Engineer: What surface does this antibody Fv cover on its target, a HIT domain-containing protein from Chloroflexota?

Target sequence: MFEHLNSILPVNRLYETSLLLAFYHPKPVYPIHILIVPKKAIRDLARLADQPDLYRSELMEDVLRCVREMVFRMNLEKLGYRLIVNGGSYQEVGELHFHLVSGEHSPK

Starting Fv: VH: QITLKESGPTLVKPTQTLTLTCTVSGFSLTDYQVNWIRQPPGKALEWLGVILAPGVTHYNAAFMSRLTITKDNSKNQVVLTMNNMDPVDTATYYCAREGSGYVARYGEYWGQGTLVTVSS VL: DIQMTQSPSSLSASVGDRVTITCKASQDIYDYLAWYQQKPGKAPKLLIYDASSRATGVPDRFSGSGYGTDFTFTISSLQPEDIATYFCQQSYNVDETFGQGTKLEIK

In silico complex, binder last:
């Protein structure tokens, strides 16, 4: 759960707006693995569509600006990157979040 | 308490290699990016490069052929190596930790700086 | 490479004066601009980030404005402790660049 982000912030906040927070995944499975998390608890991507139009548009703009900033500061265009949002049975945490990942997944 | 401190030689001869060590305290190098910036006497600051928390580096194109940044997370040390020094490289060298949250893309904590003079 | 042109290069003002410093970017950097204060013999200190937001603990007399290419830094009422060099920094690209600085003196 991301509900404790405001009460305990020992984690480096790589990007922050009034709506959004980004930080390194605590258990990364990629060389670069960033979580991008709305500050408002939204269950999943589909429920984001039910949010007020202004909130939804501002949040998604913040996500895109975050991705752009991480891509430039971390040289991700050279390495390649993916932005992933898991839904349904793929979603392991019941709050909407995005993964920005780069590099090779931990091989077996 | 977050601190950074640069250490290394203060006098280097032309063509020699400069090695500077940034020793950090109050935060983990596995969590934060550290930049090297220099300031020639009386001139603007020049960004040299960054080492990211995961260990990826990015360098200013003007310096990338002779610049290496490495770190040892367990020793709390970030190391700048610059080859083939020239008198124009005389500057105060700073290491700086990037901020967190709203200031994440900016240098929030800086070392005191160390003046490196390059002369014969 | 994004060039940051700062003016004036030096400025002399009296305690209580309003001081204005400008910074111009060679291309659109949106609001990715910071202002730093550097006192003699000290490392720079971040004052303003994202063009207009004050960093924690920075007094209200310091402010910034601008978007795109033209940015302004203002000290509303100059204090004796504000003697320093002030400079802007763009962070739009990873190859960060800095203005050449404005040396501020009290007459």

Analyst: It spans the target's loop and strand from Asn12 to Glu16, a hydrophobic patch including Tyr24, Ile32 and Met74, and a charged helical face bearing Arg68, Glu69 and Arg73. Numbering is sequential along each chain, with no antibody scheme applied. Every structure and outcome here is a model's prediction, and none is an experimental measurement. Each mutant is compared with the reference, the best design up to that point.

Engineer: Tell me whether heavy-chain p.Ala104Ile affects how the antibody binds.

Analyst: It seems to: predicted binding weakens greatly. In the reference, Ala104 of CDR-H3 rests against target Leu14. With isoleucine there is no reliable model of the complex, so I can only infer that a space suited to a methyl group cannot take a larger, branched side chain.

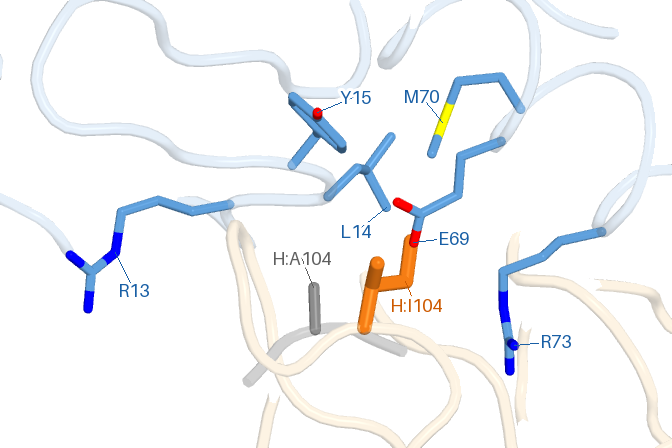
Heavy-chain p.Ala104Ile is overlaid on the reference pose, with the old side chain gray, the new one orange and target residues, including Leu14 and Met70, blue. These views use one predicted model apiece and draw its polar contacts as dashes; some don't hold up in repeat predictions, and the text doesn't count them.

Engineer: Is the mutant with heavy-chain p.Tyr32Asn and light-chain p.Asp31Glu a poorer binder than the reference?

Analyst: No, it is predicted to be equivalent, and neither mutation is kept. In CDR-H1, asparagine lies against target Asn12 as tyrosine does. In CDR-L1, glutamate preserves the negative charge and the salt bridge to target Arg65. Both replacements appear to do the existing job, with some contacts shifting elsewhere.

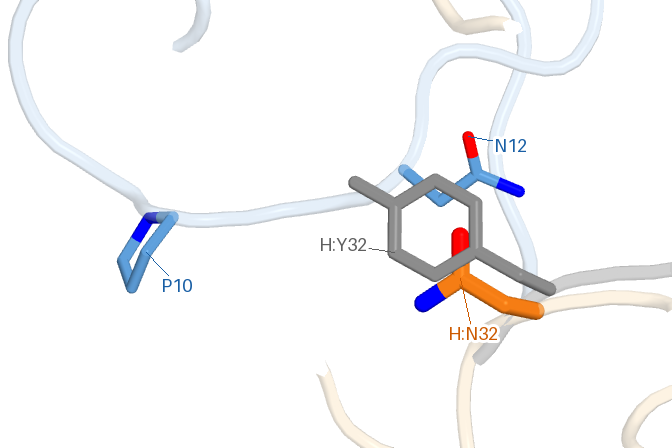
Heavy-chain p.Tyr32Asn is shown with target Pro10 and Asn12.

Engineer: What does heavy-chain p.Ser100Arg do to binding?

Analyst: It sharply weakens predicted binding. The small Ser100 in CDR-H3 hydrogen-bonds to the backbone of target Arg13, whereas the mutant cannot be placed with confidence. Arginine is probably too long to make that close approach.

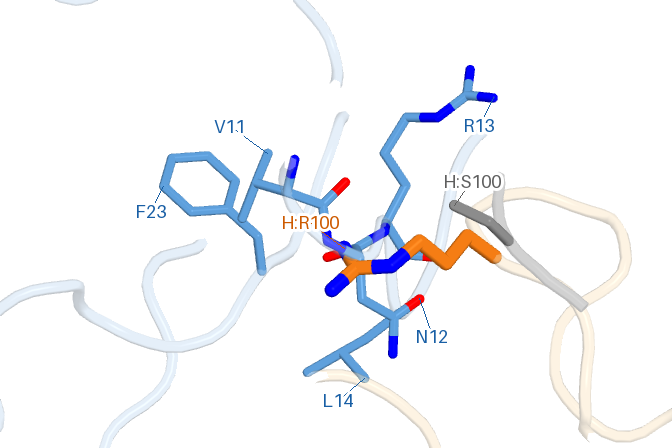
Heavy-chain p.Ser100Arg is overlaid on the reference pose beside target Val11, Asn12 and Arg13.

Engineer: Does the antibody bind better with heavy-chain p.Pro54Asn and light-chain p.Val94Thr?

Analyst: No, it is predicted to bind far worse. Pro54 in CDR-H2 sits against target Tyr24, and Val94 in CDR-L3 against target Phe72 and Arg73. The mutant has no dependable bound structure. Both mutations put polar groups where nonpolar ones pack, which may be the cost, but their effects cannot be separated.

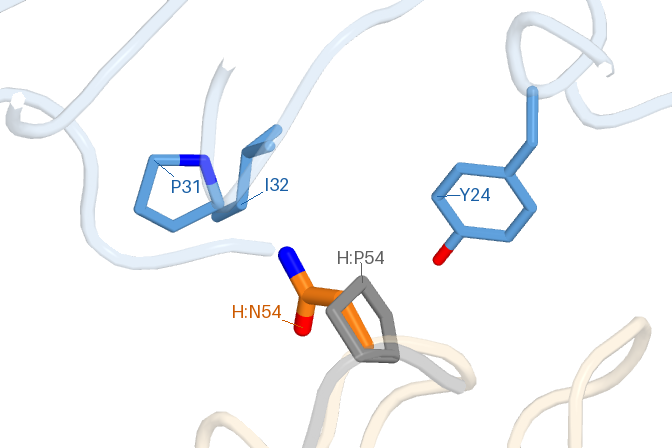
Heavy-chain p.Pro54Asn is overlaid on the reference pose beside target Tyr24, Pro31 and Ile32.

Engineer: Evaluate heavy-chain p.Gly101Pro with light-chain p.Glu96Lys: better binder, worse binder, or equivalent?

Analyst: A far worse binder by prediction, with no trustworthy placement. Heavy-chain Gly101 forms a backbone-to-backbone hydrogen bond with target Arg13, and light-chain Glu96 a salt bridge with target Arg73. Proline restricts the backbone and lacks an amide hydrogen, while lysine would face a like charge. Either could account for the loss.

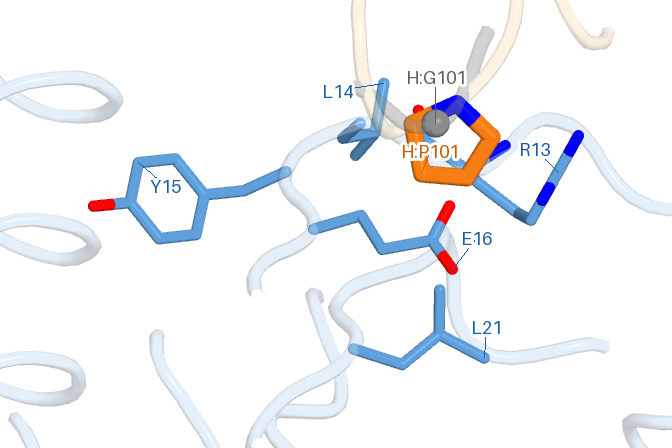
Heavy-chain p.Gly101Pro is overlaid on the reference pose beside target Arg13, Leu14 and Tyr15.

Engineer: Tell me whether light-chain p.Tyr32Lys affects binding.

Analyst: It doesn't appear to: predicted binding is about the same, so the starting design remains the reference. Tyr32 in CDR-L1 only grazes target Arg65 and Glu69, while lysine forms a salt bridge with Glu69. Heavy-chain Arg105 already pairs with that glutamate, so another positive partner may add little.

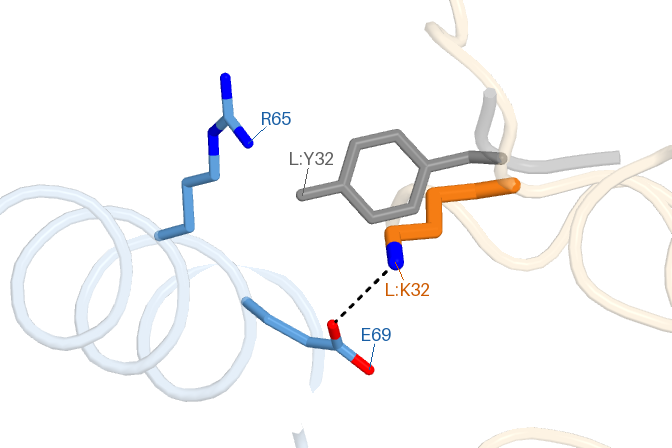
Light-chain p.Tyr32Lys is shown with target Arg65 and Glu69.

Engineer: Is the mutant with heavy-chain p.Arg105Phe and light-chain p.Tyr30Ser a poorer binder than the reference?

Analyst: No, it is predicted to be a better binder, and it becomes the reference. Arg105 in CDR-H3 lies along target Glu69 and Arg73. Phenylalanine gives up the salt bridge to Glu69 and nestles among target Leu14, Met70, Arg73 and Met74, a largely hydrophobic site that suits an aromatic ring.

Elsewhere, heavy-chain His58 engages target Met74 and light-chain Tyr32 hydrogen-bonds to target Glu69, though heavy-chain Gln33 loses its hydrogen bond to target Tyr24. Light-chain position 30 has no consistent contact before or after. That makes phenylalanine the likelier cause, but no mutant isolates it.

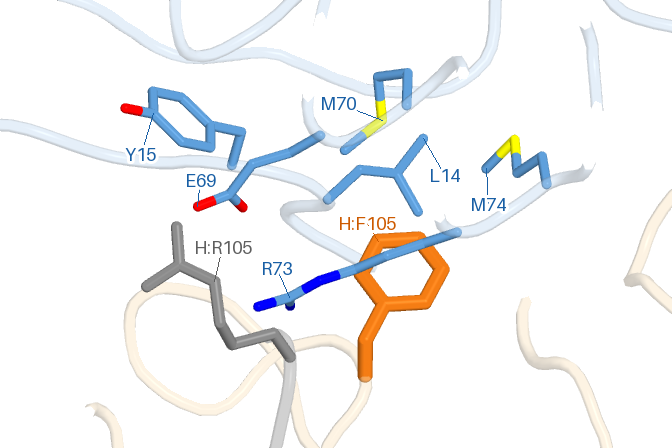
Heavy-chain p.Arg105Phe is shown with target Leu14, Glu69, Met70, Arg73 and Met74.

Engineer: What does heavy-chain p.Tyr102Ser do to binding?

Analyst: It weakens modelled binding severely. Tyr102 in CDR-H3 leans on target Glu16 and Thr17, and with serine the bound arrangement becomes uncertain. A small, flexible residue may lose that packing while doing nothing to hold the loop in shape.

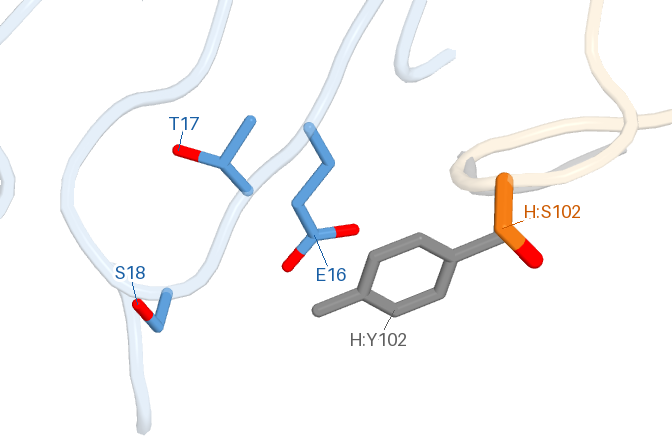
Heavy-chain p.Tyr102Ser is shown with target Glu16, Thr17 and Ser18.

Engineer: Does the antibody bind better with heavy-chain p.Tyr32Glu?

Analyst: No, computed binding is far worse. In the current reference, this tyrosine covers target Val11 and Asn12 and hydrogen-bonds to the Val11 backbone. The mutant yields no convincing complex. Since neutral asparagine is tolerated in the earlier double mutant, the likely problem is partly burying a negative charge, more than losing the ring.

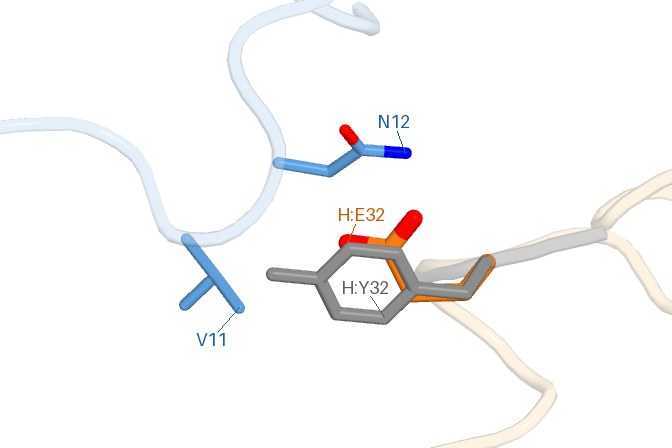
Heavy-chain p.Tyr32Glu is overlaid on the reference pose beside target Val11 and Asn12.

Engineer: Evaluate heavy-chain p.Tyr102Pro: better binder, worse binder, or equivalent?

Analyst: A better binder by prediction, and the new reference. Tyrosine's packing against target Glu16 and Thr17 gives way to a faint touch on Glu16, while heavy-chain Gln33 regains its hydrogen bond and packing with target Tyr24. Proline's own contacts don't explain the gain. It may hold CDR-H3 in a favorable shape, which would also fit the poor result with flexible serine.

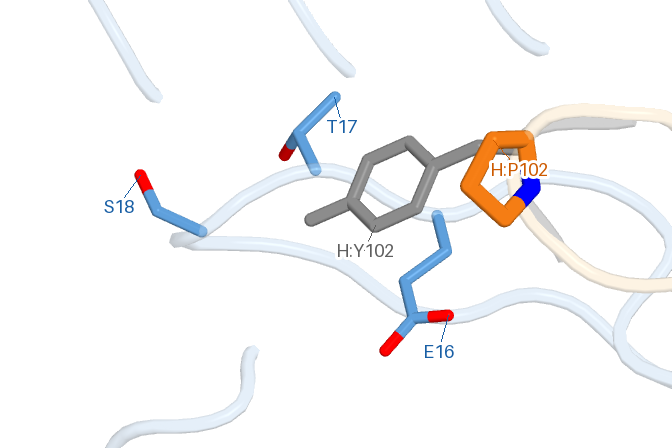
Heavy-chain p.Tyr102Pro is shown with target Glu16, Thr17 and Ser18.

Engineer: Tell me whether heavy-chain p.Tyr106Thr with light-chain p.Val94Ile affects binding.

Analyst: It seems to: predicted binding falls steeply. Heavy-chain Tyr106 only brushes target Arg73. Light-chain Val94 now shares a backbone hydrogen bond with target Phe72 and fits against Arg73 and Asn75. The mutant's contacts are too uncertain to read. Isoleucine could crowd that fit, or losing tyrosine could unsettle CDR-H3.

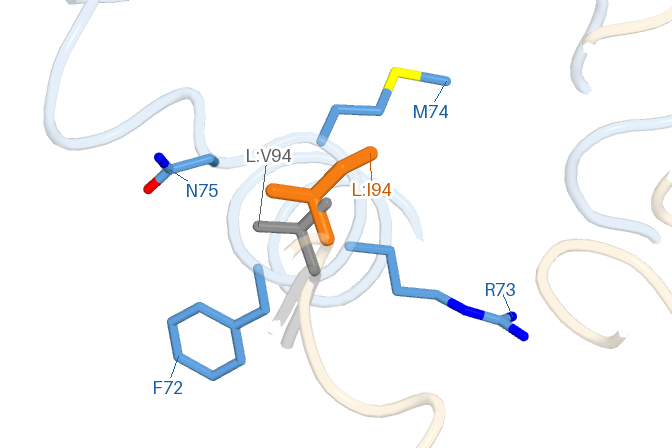
Light-chain p.Val94Ile is shown with target Phe72, Arg73 and Asn75.

Engineer: Is the mutant with heavy-chain p.Tyr32Val and heavy-chain p.Gly101Arg a poorer binder than the reference?

Analyst: Yes, it is predicted to be much poorer, with no well-defined complex. Valine cannot reproduce tyrosine's hydrogen bond to target Val11, and arginine adds bulk where glycine meets the backbone of target Arg13. Both mutants replacing Gly101 fare badly, suggesting a need for glycine, although each carries another mutation.

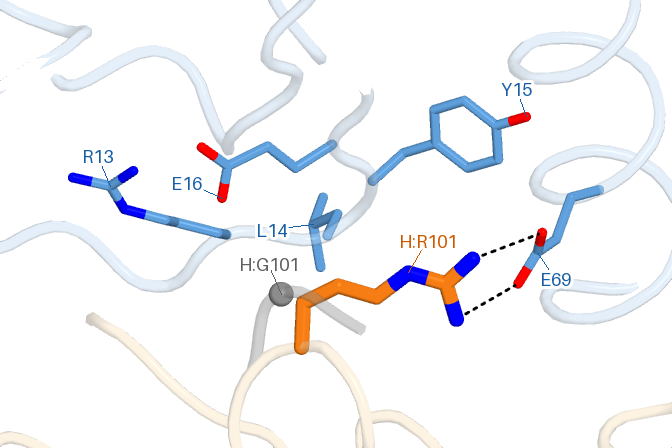
Heavy-chain p.Gly101Arg is shown with target Arg13, Leu14 and Glu16.

Engineer: What does light-chain p.Tyr32Lys do to binding in the current reference?

Analyst: It strengthens predicted binding and is carried forward. Tyrosine here rests on target Arg68 and Glu69 and hydrogen-bonds to the latter; lysine makes a salt bridge to Glu69 instead. Light-chain Ser91 gains a hydrogen bond to target Arg73 and heavy-chain Val56 reaches target Pro31, while CDR-L3 loses some contact with target Arg68 and Phe72.

The same mutation is neutral in the starting design. Plausibly, replacing heavy-chain Arg105 leaves target Glu69 in need of a positive partner, which lysine now supplies.

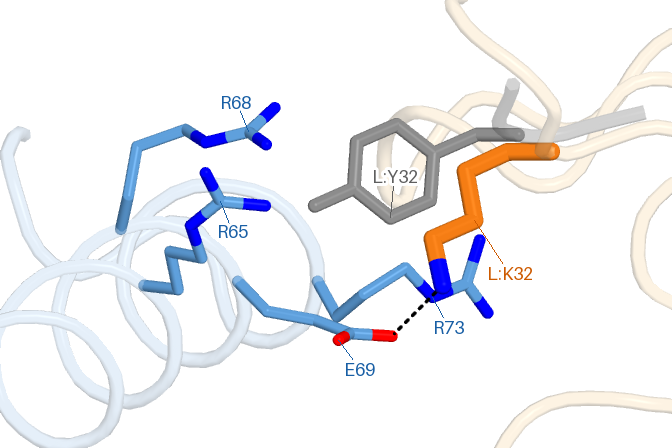
Light-chain p.Tyr32Lys is shown with target Arg65, Arg68, Glu69 and Arg73.

Engineer: Does the antibody bind better with light-chain p.Ser91Phe?

Analyst: No, predicted binding is about the same, and serine stays. This CDR-L3 position keeps its backbone hydrogen bond to target Arg73 but trades the side-chain hydrogen bond for ring packing. Light-chain Tyr92 also picks up contact with target Arg68. The gains and the loss apparently balance.

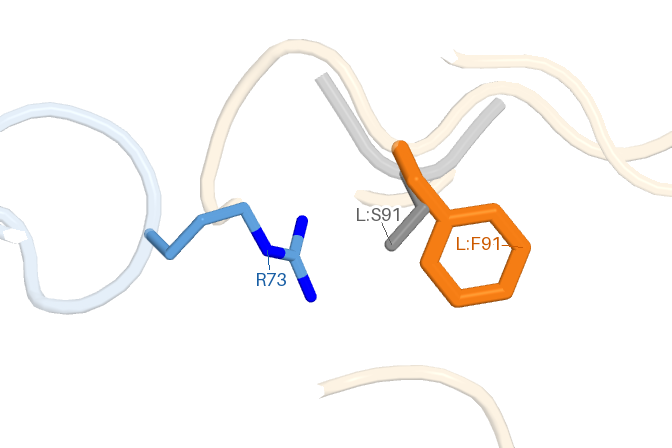
Light-chain p.Ser91Phe is shown with target Arg73.

Engineer: Evaluate heavy-chain p.Tyr32His: better binder, worse binder, or equivalent?

Analyst: Equivalent as modelled, so the reference stands. Histidine still lies against target Asn12 but loses tyrosine's contacts with Val11. A new hydrogen bond from heavy-chain Ser100 to target Asn12 may compensate. Like asparagine, histidine is polar and probably uncharged here, which this site seems to accept.

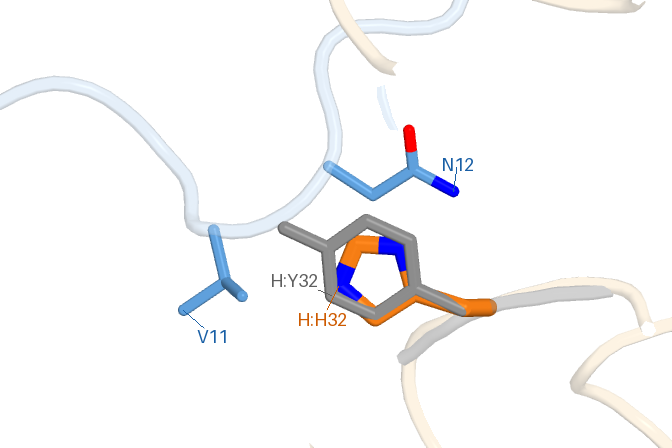
Heavy-chain p.Tyr32His is shown with target Val11 and Asn12.

Engineer: Tell me whether heavy-chain p.Ser100Thr affects binding.

Analyst: It doesn't appear to: computed binding holds steady, and the mutation is not kept. Serine hydrogen-bonds to the backbones of target Val11 and Arg13. Threonine keeps the Arg13 bond and exchanges Val11 for Asn12. Unlike arginine, it retains a hydroxyl on a short side chain, which is probably what matters.

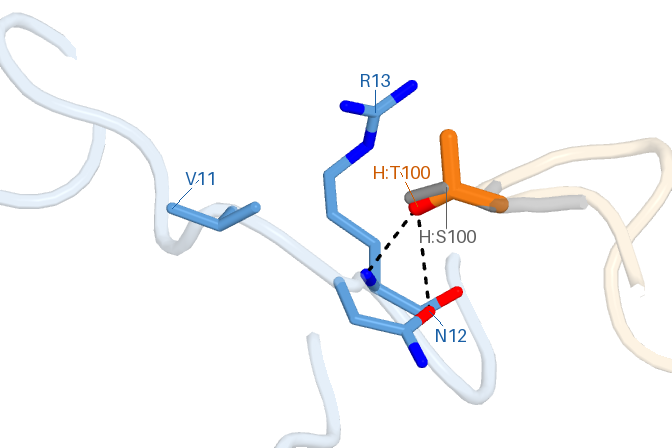
Heavy-chain p.Ser100Thr is shown with target Val11, Asn12 and Arg13.

Engineer: Which design is best overall?

Analyst: The one carrying heavy-chain p.Tyr102Pro and p.Arg105Phe with light-chain p.Tyr30Ser and p.Tyr32Lys. It is predicted to bind far better than the start, and its interface is modelled with confidence.

Its sequence is: VH: QITLKESGPTLVKPTQTLTLTCTVSGFSLTDYQVNWIRQPPGKALEWLGVILAPGVTHYNAAFMSRLTITKDNSKNQVVLTMNNMDPVDTATYYCAREGSGPVAFYGEYWGQGTLVTVSS VL: DIQMTQSPSSLSASVGDRVTITCKASQDISDKLAWYQQKPGKAPKLLIYDASSRATGVPDRFSGSGYGTDFTFTISSLQPEDIATYFCQQSYNVDETFGQGTKLEIK

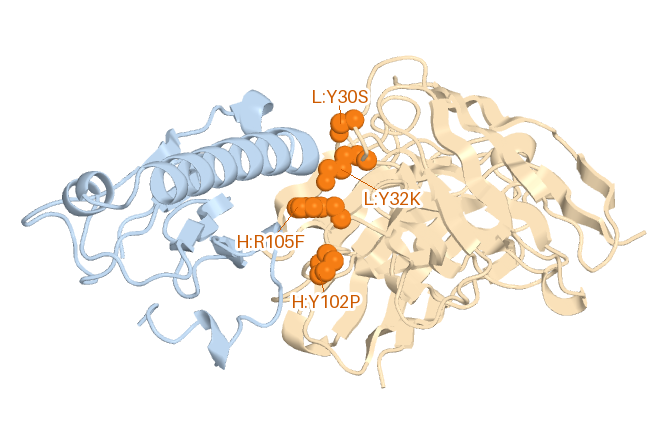
The whole final complex shows the target in pale blue and the antibody in pale orange, with side chains that differ from the start as orange spheres.

Engineer: What does this target want from a binder?

Analyst: Along target Val11 to Leu14, the predictions favor a compact CDR-H3: serine or threonine at heavy-chain 100, probably glycine at 101, and alanine at 104, with proline at 102 perhaps setting the shape. Nearby, heavy-chain 32 accepts tyrosine, histidine or, apparently, asparagine.

On the hydrophobic surface, they favor phenylalanine at heavy-chain 105 against target Met70 and Met74, although that evidence comes from a double mutant. Heavy-chain Gln33 and CDR-H2 cover target Tyr24, Ile32 and Met74.

On the helix, they favor complementary charges: light-chain Lys32 for target Glu69, once heavy-chain Arg105 is gone, and light-chain Glu96 for target Arg73. Light-chain Val94 holds the backbone of target Phe72 alongside them.

They disfavor bulk at heavy-chain 100 and 104, glutamate at heavy-chain 32 and serine at heavy-chain 102. Heavy-chain Pro54, Gly101 and Tyr106 and light-chain Val94 and Glu96 also look safest unchanged, though their replacements are seen only in pairs.